# Mutating a minibinder against a Limosilactobacillus restriction endonuclease

The target is a restriction endonuclease from Limosilactobacillus, or possibly one domain of it.

Target sequence: MQKVYLQVKRYAPDNSVQMPEITAFSGSIKLKHADRGVFITTSTFTQGAINAAKDLNITLVNGEMLTNLMIQYQVGVEVKEHYMTYKIDGNMF

Starting binder sequence: SEEVYEFEDENGNEIEVVVDEDVEPIPVRAPKKVKLLKASKGASPATIAFAAKMAQVAAIIIRQ

Backbone model:
Amino acid sequence: MQKVYLQVKRYAPDNSVQMPEITAFSGSIKLKHADRGVFITTSTFTQGAINAAKDLNITLVNGEMLTNLMIQYQVGVEVKEHYMTYKIDGNMF
Amino acid sequence: SEEVYEFEDENGNEIEVVVDEDVEPIPVRAPKKVKLLKASKGASPATIAFAAKMAQVAAIIIRQ
């Protein structure tokens, strides 16, 4: 059993998460006595933010990674079957 | 202002989620792999569902 502290930022694609946001988040992890910190954004992280998170052992998830994880694990997505073939045996009309 | 949520996953991990208030309307489907324990005062069902989805993502990450 772990305590996980998760921050989510709904940013426009061109609004990147910067290093000061990551360092502030690290302080909150300590104040909350969390075992793990995860920072999710719908946009991207600057290189400074990536470097800071690596040094602080904070897991970062950008919008591309988030979308891929949600599809792979069916989190908040509707699975639809898509046919691109023509079928005759099912319906003659 | 920020919205704060607490969830528990299937392994008993406690996941505290803080969501920035820039929330847009989204389709709501309650995920079953996390249990909501506590939500900020005035949280909407749509925001709760979004936070639950994010908690589920975090649960997947920590298992990797």

All structures and binding outcomes here come from computation, and none is measured.

## Candidate 1: V23W and Q56L

V23W in a binder loop and Q56L in its helix leave predicted affinity about level with that of the starting design, our first reference. V23 touches only target R10, whereas the larger tryptophan also reaches target V8, K9 and T42. Leucine at 56 rests against target V75, as glutamine does.

Elsewhere, binder E2 gains a salt bridge to target K9, but binder D20 loses its backbone hydrogen bond to target V8, and binder F50 and M54 lose touch with target R10 and I40, respectively. Gains and losses may cancel. Neither mutation is kept.

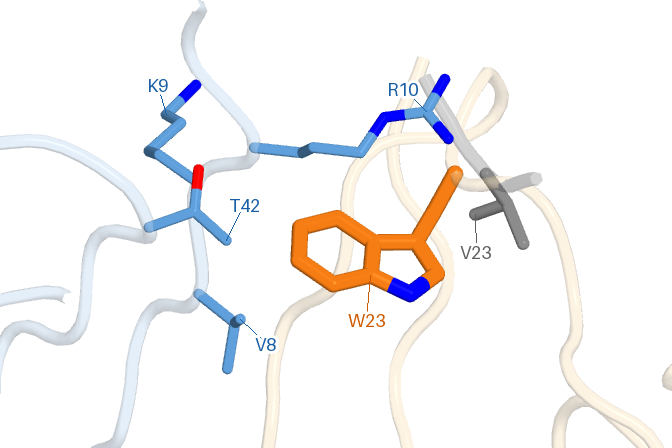
V23W beside target V8, K9, R10 and T42, with the old side chain in gray, the new one in orange and target residues in blue. Each close-up shows one of several predicted models, with close polar atoms joined by dashes; the text goes by what most predictions agree on, which may be fewer bonds.

## Candidate 2: E2R

With E2R in its first strand, the binder is about as likely to bind, by the model. Glutamate only grazes target K9, and arginine only grazes target Q7, which may explain why reversing the charge matters so little. New hydrogen bonds from binder D20 to target Q7 and binder D22 to target N15 bring no clear benefit. The reference stays.

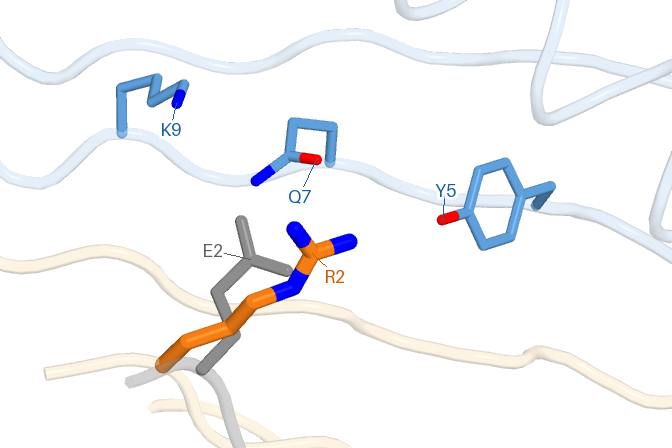
E2R with target Y5, Q7 and K9.

## Candidate 3: K53A

K53A shortens a side chain on the binder helix, and predicted affinity rises sharply. Lysine lies against target V75 and G76, while alanine just brushes target M70 and V75. Meanwhile, binder loop residue R29 gains contact with target G76, including a hydrogen bond between their backbones.

A plausible reading is that the long lysine occupies space the binder loop can use better. Removing a contact can help if it makes room for another. This candidate becomes the reference.

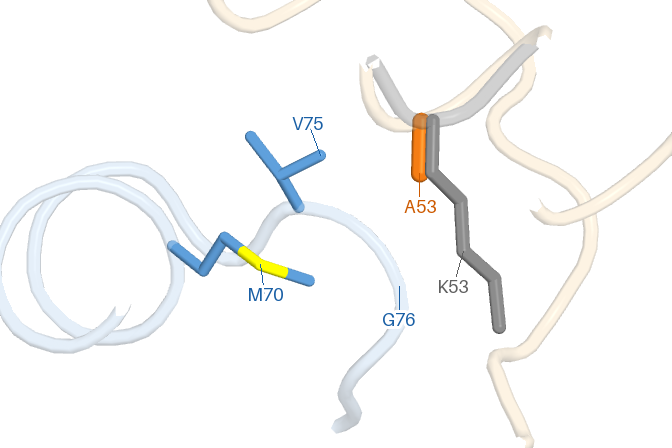
K53A with target M70, V75 and G76.

## Candidate 4: A58L and Q64R

Combining A58L in the helix with Q64R at the binder's C terminus makes binding far less likely, by the model. Alanine scarcely reaches target L6, whereas leucine presses against target V4, L6 and V38. Position 64 hydrogen-bonds to target Y73 with either side chain.

Binder I15, however, loses contact with target V4, so the leucine may crowd a region that is already filled. The paired change leaves the cause uncertain, and both mutations are dropped.

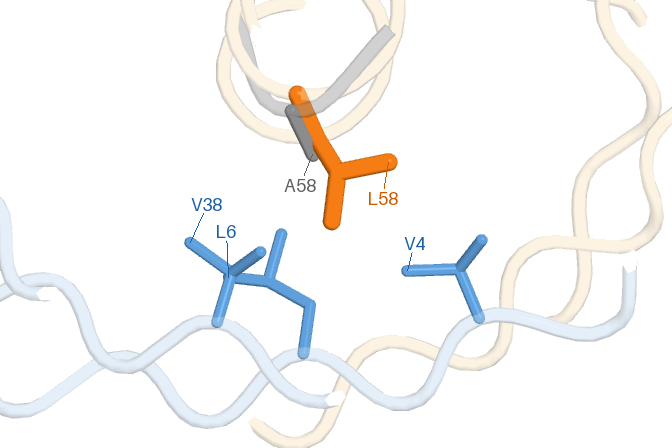
A58L with target V4, L6 and V38.

## Candidate 5: I60P

I60P puts proline in the binder helix, and predicted affinity falls steeply. Both residues touch target Y73, but binder V57 shifts from target L66 to L69, and binder R29 loses its hold on target G76, hydrogen bond included. Proline lacks the amide hydrogen needed for helical hydrogen bonding, so a distorted helix could explain these wider effects. I60 stays.

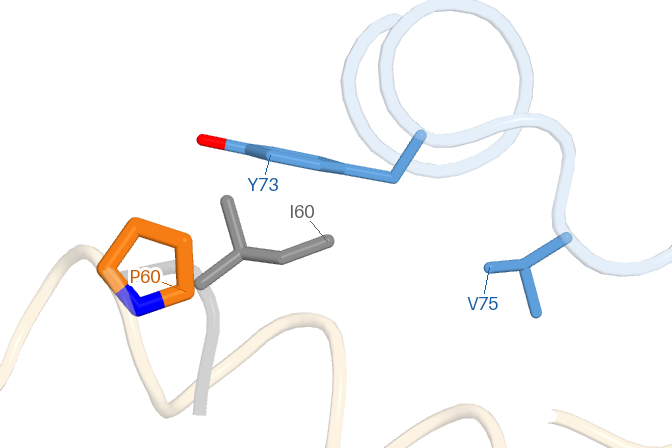
I60P with target Y73 and V75.

## Candidate 6: N13F and V23A

N13F in the binder's second strand and V23A in the following loop leave predicted affinity essentially unchanged. Phenylalanine still touches target Q2, but gives up asparagine's hydrogen bond to that residue's backbone and its contact with target M1. Alanine, like valine, meets target R10.

Binder E16 gains a salt bridge to target K3, and binder D20 a backbone hydrogen bond to target R10, perhaps offsetting the losses. The reference is retained.

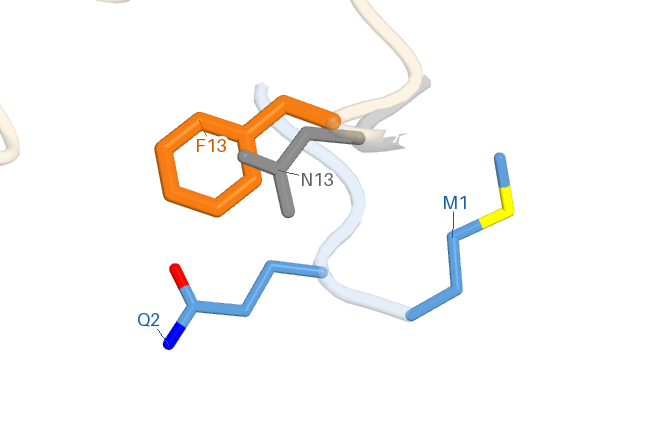
N13F with target M1 and Q2.

## Candidate 7: D20Q

After D20Q in the second strand, the binder is less likely to bind, by the model. Aspartate forms a salt bridge with target K9. Neutral glutamine instead hydrogen-bonds to target Q7 and K9 and pairs its backbone with target V8 and R10, while binder V18 loses a backbone hydrogen bond to target Q7. The added hydrogen bonds seem not to repay the lost charge pairing, and D20 remains.

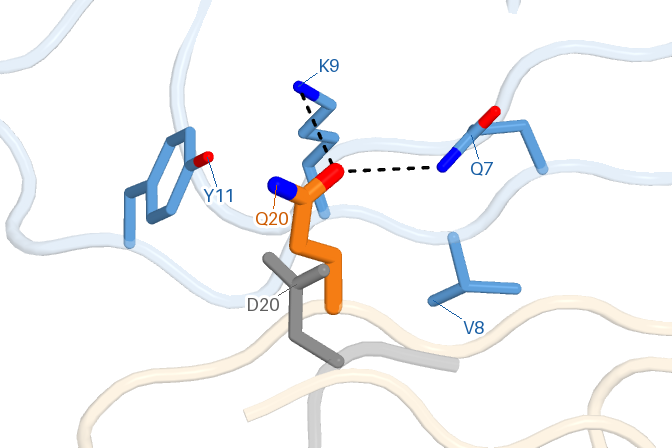
D20Q with target Q7, V8, K9 and Y11.

## Candidate 8: E14F and V28A

This candidate carries E14F in the second strand and V28A in the loop, and its predicted affinity falls by a large margin. Binder position 14 keeps its backbone hydrogen bonds to target Q2 and V4, and the new ring adds contact with target K3. At 28, valine rests on target G76, but alanine finds no lasting partner.

Binder R29 also lets go of target G76, and binder N13 of target M1. A loosened loop is a reasonable explanation, though neither mutation is tested alone. Both are discarded.

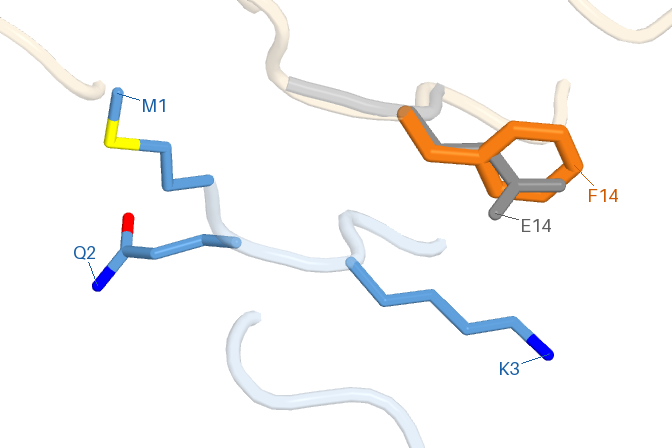
E14F with target M1, Q2 and K3.

## Candidate 9: V28T

With V28T alone in the binder loop, predicted affinity falls. Threonine has nearly valine's shape, with a hydroxyl in place of one methyl group, yet close contact with target G76 dwindles to a graze. This suggests that the site prefers a nonpolar surface. The reference keeps V28.

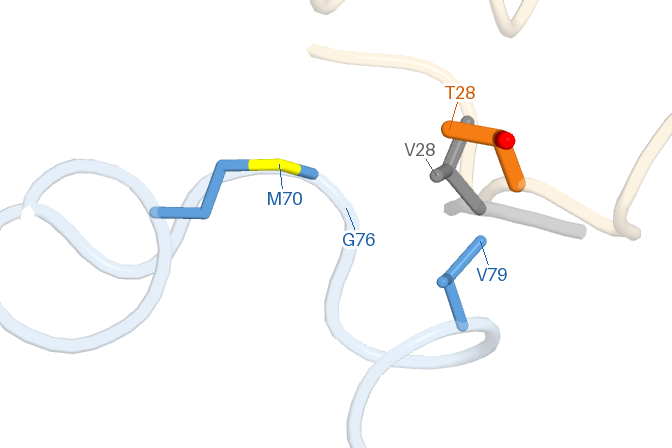
V28T with target M70, G76 and V79.

## Candidate 10: V19L and I61V

Together, V19L in the second strand and I61V in the helix make the binder more likely to bind, by the model. Position 19 contacts target V8 before and after. Binder position 61 changes partners, from target L69 to target strand residues V38, T59 and V61.

Binder A58 now nestles against target L6 and V38, and binder I26 reaches target R10. The smaller valine may let the helix settle closer to the target's strands, but the gain belongs to the pair. Both mutations join K53A in the new reference.

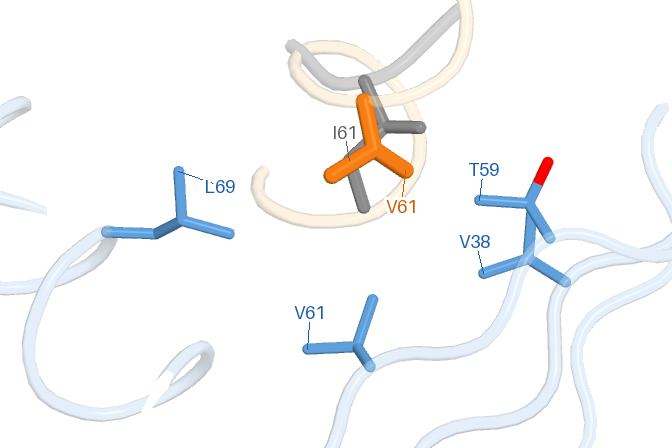
Binder mutation I61V with target V38, T59, V61 and L69.

## Candidate 11: E24H

E24H removes a negative charge from the binder loop, and predicted affinity falls. The backbone hydrogen bond to target R10 survives, and binder D20 adds contact with target K9, so the contacts do not explain the decline. Weaker attraction to the positive target R10 is one possibility. E24 stays.

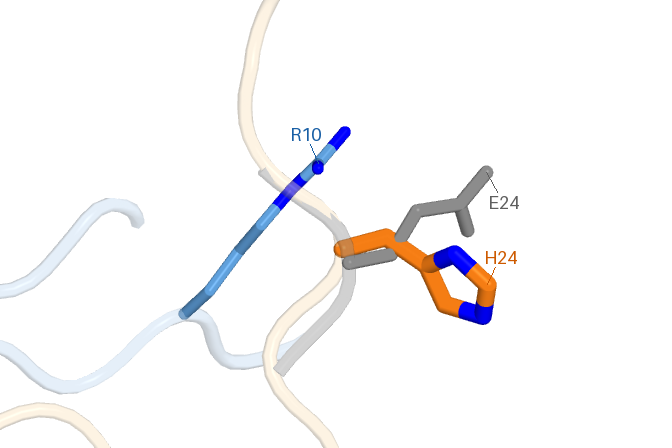
E24H with target R10.

## Candidate 12: V28L and F50D

V28L in the loop and F50D in the helix leave the binder much less likely to bind, by the model. Leucine preserves the contact with target G76 and adds target M70. At 50, phenylalanine's contact with target V8 gives way to a salt bridge between aspartate and target R10.

Losing an aromatic surface, and partly stripping water from a charge, may cost more than the salt bridge returns. The leucine could also contribute, and neither mutation is carried forward.

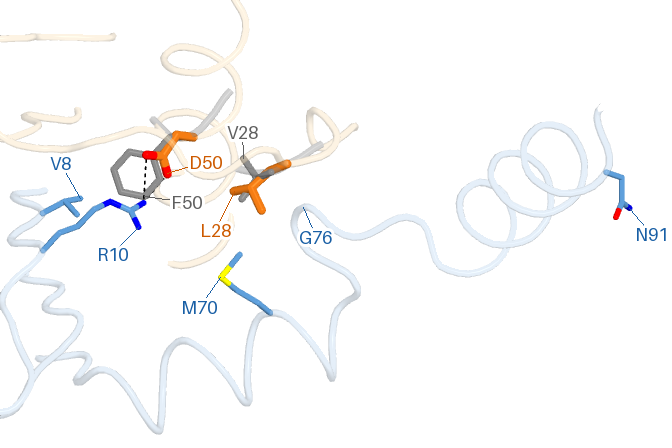
V28L and F50D with target V8, R10, M70, G76 and N91.

## Candidate 13: D20K and I26V

When D20K in the second strand accompanies I26V in the loop, predicted affinity falls sharply. Lysine lies along target Q7 and K9 and pairs its backbone with target V8, but the salt bridge to K9 is replaced by neighboring like charges. At 26, valine keeps target M92 but loses target R10 and F93.

Binder I15 also separates from target L6, and binder V18 from target Q7. As with D20Q, the result fits a preference for an acid at 20, although thinner loop packing may share the blame. The reference stands.

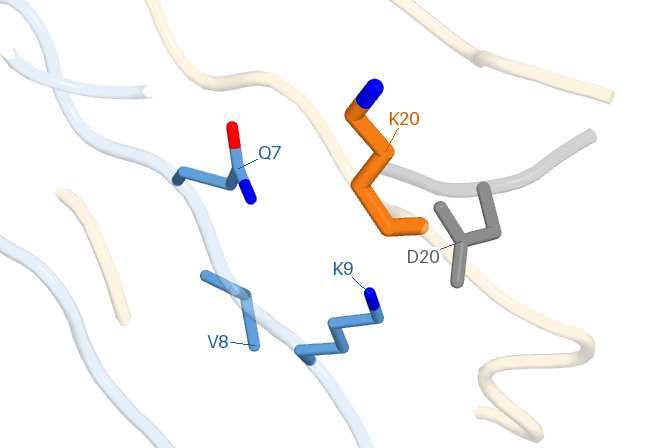
D20K with target Q7, V8 and K9.

## Candidate 14: E24Q and V57M

E24Q in the loop plus V57M in the helix makes binding less likely, by the model. Glutamine loses the backbone hydrogen bond to target R10 and only skims it and target F93. Methionine retains target L66 and V75, trading target I40 for L69 and M70.

Binder V23 and I26 also lose target R10. A weaker grip by the loop, a poorer fit of the helix, or both could be responsible. Neither mutation is kept.

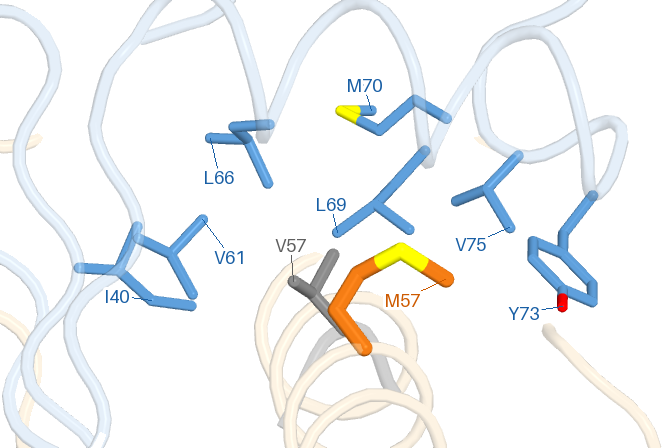
V57M with target residues including I40, L66, L69, M70 and V75.

## Candidate 15: V28N

V28N places a polar amide in the binder loop, and predicted affinity falls a long way. Valine's contact with target G76 disappears, leaving asparagine with only glancing contacts to target Y83 and I88. Alongside V28T, this supports the inference that polar groups suit this spot poorly. V28 is retained.

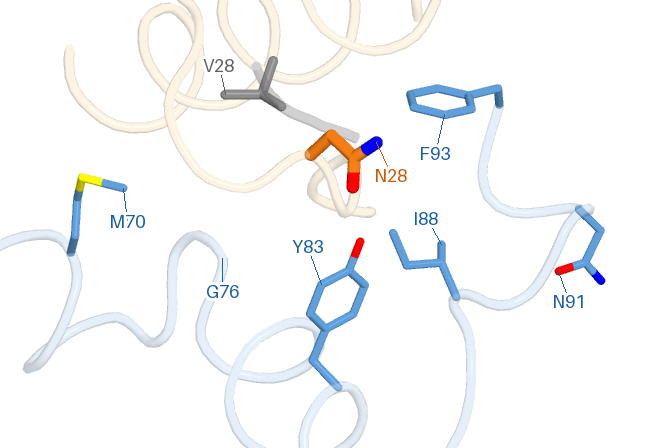
V28N with target residues including G76, Y83 and I88.

## Candidate 16: E16I and I26V

With E16I in the second strand and I26V in the loop, the binder is less likely to bind, by the model. Isoleucine at 16 keeps the backbone pairing with target V4 and L6 and the contact with target Y5. It adds target K3 but forfeits the salt bridge to target K32.

Valine at 26 holds target R10 while losing target M92 and F93, and binder I15 loses target L6. Lost charge pairing and lost packing cannot be separated here. The reference is unchanged.

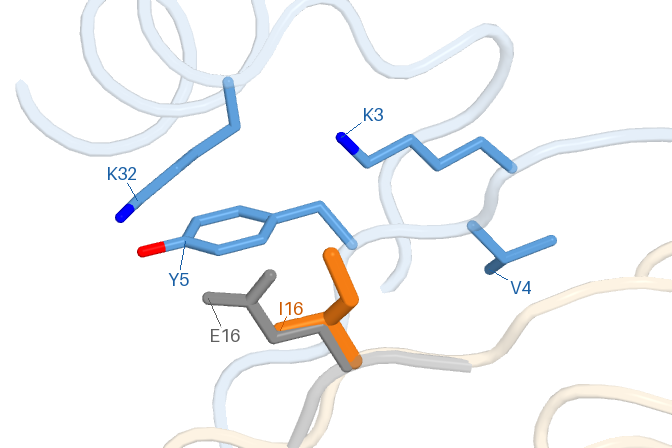
E16I with target K3, V4, Y5 and K32.

## The final design

The best design is candidate 10, carrying V19L, K53A and I61V. Its predicted affinity is far above that of the start, and its interface is modelled with confidence.

Final binder sequence: SEEVYEFEDENGNEIEVVLDEDVEPIPVRAPKKVKLLKASKGASPATIAFAAAMAQVAAIVIRQ

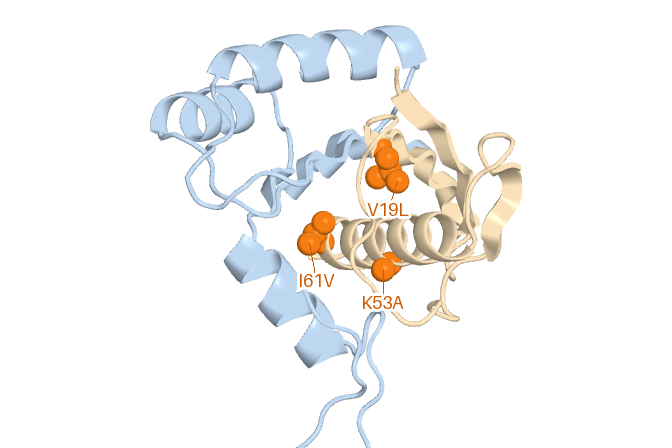
The final complex, with the target in pale blue, the binder in pale orange and the side chains that differ from the start as orange spheres.

## What this target wants from a binder

The predictions favor a binder strand whose positions 14, 16 and 18 pair with the backbone of target Q2, V4, L6 and V8. Acidic side chains complement nearby positive charges: binder D20 meets target K9, and binder E16 meets target K32, though E16 is changed only in a pair.

In the binder loop, the model favors glutamate at 24 near target R10, isoleucine at 26 against target R10, M92 and F93, and nonpolar valine at 28 on target G76. Alanine at binder position 53 gives the largest predicted gain, apparently by letting the backbone of binder R29 reach target G76.

The favored helix presents a closely fitted hydrophobic face, with binder F50, M54, V57, A58 and V61 covering target L6, V8, V38, I40, L66 and M70. The predictions argue against proline at binder position 60, polar residues at 28, and removing the acids at 20 and 24. Less certainly, because the evidence comes from paired mutations, they discourage a charge at 50, a shorter side chain at 26, and extra bulk at 57 or 58.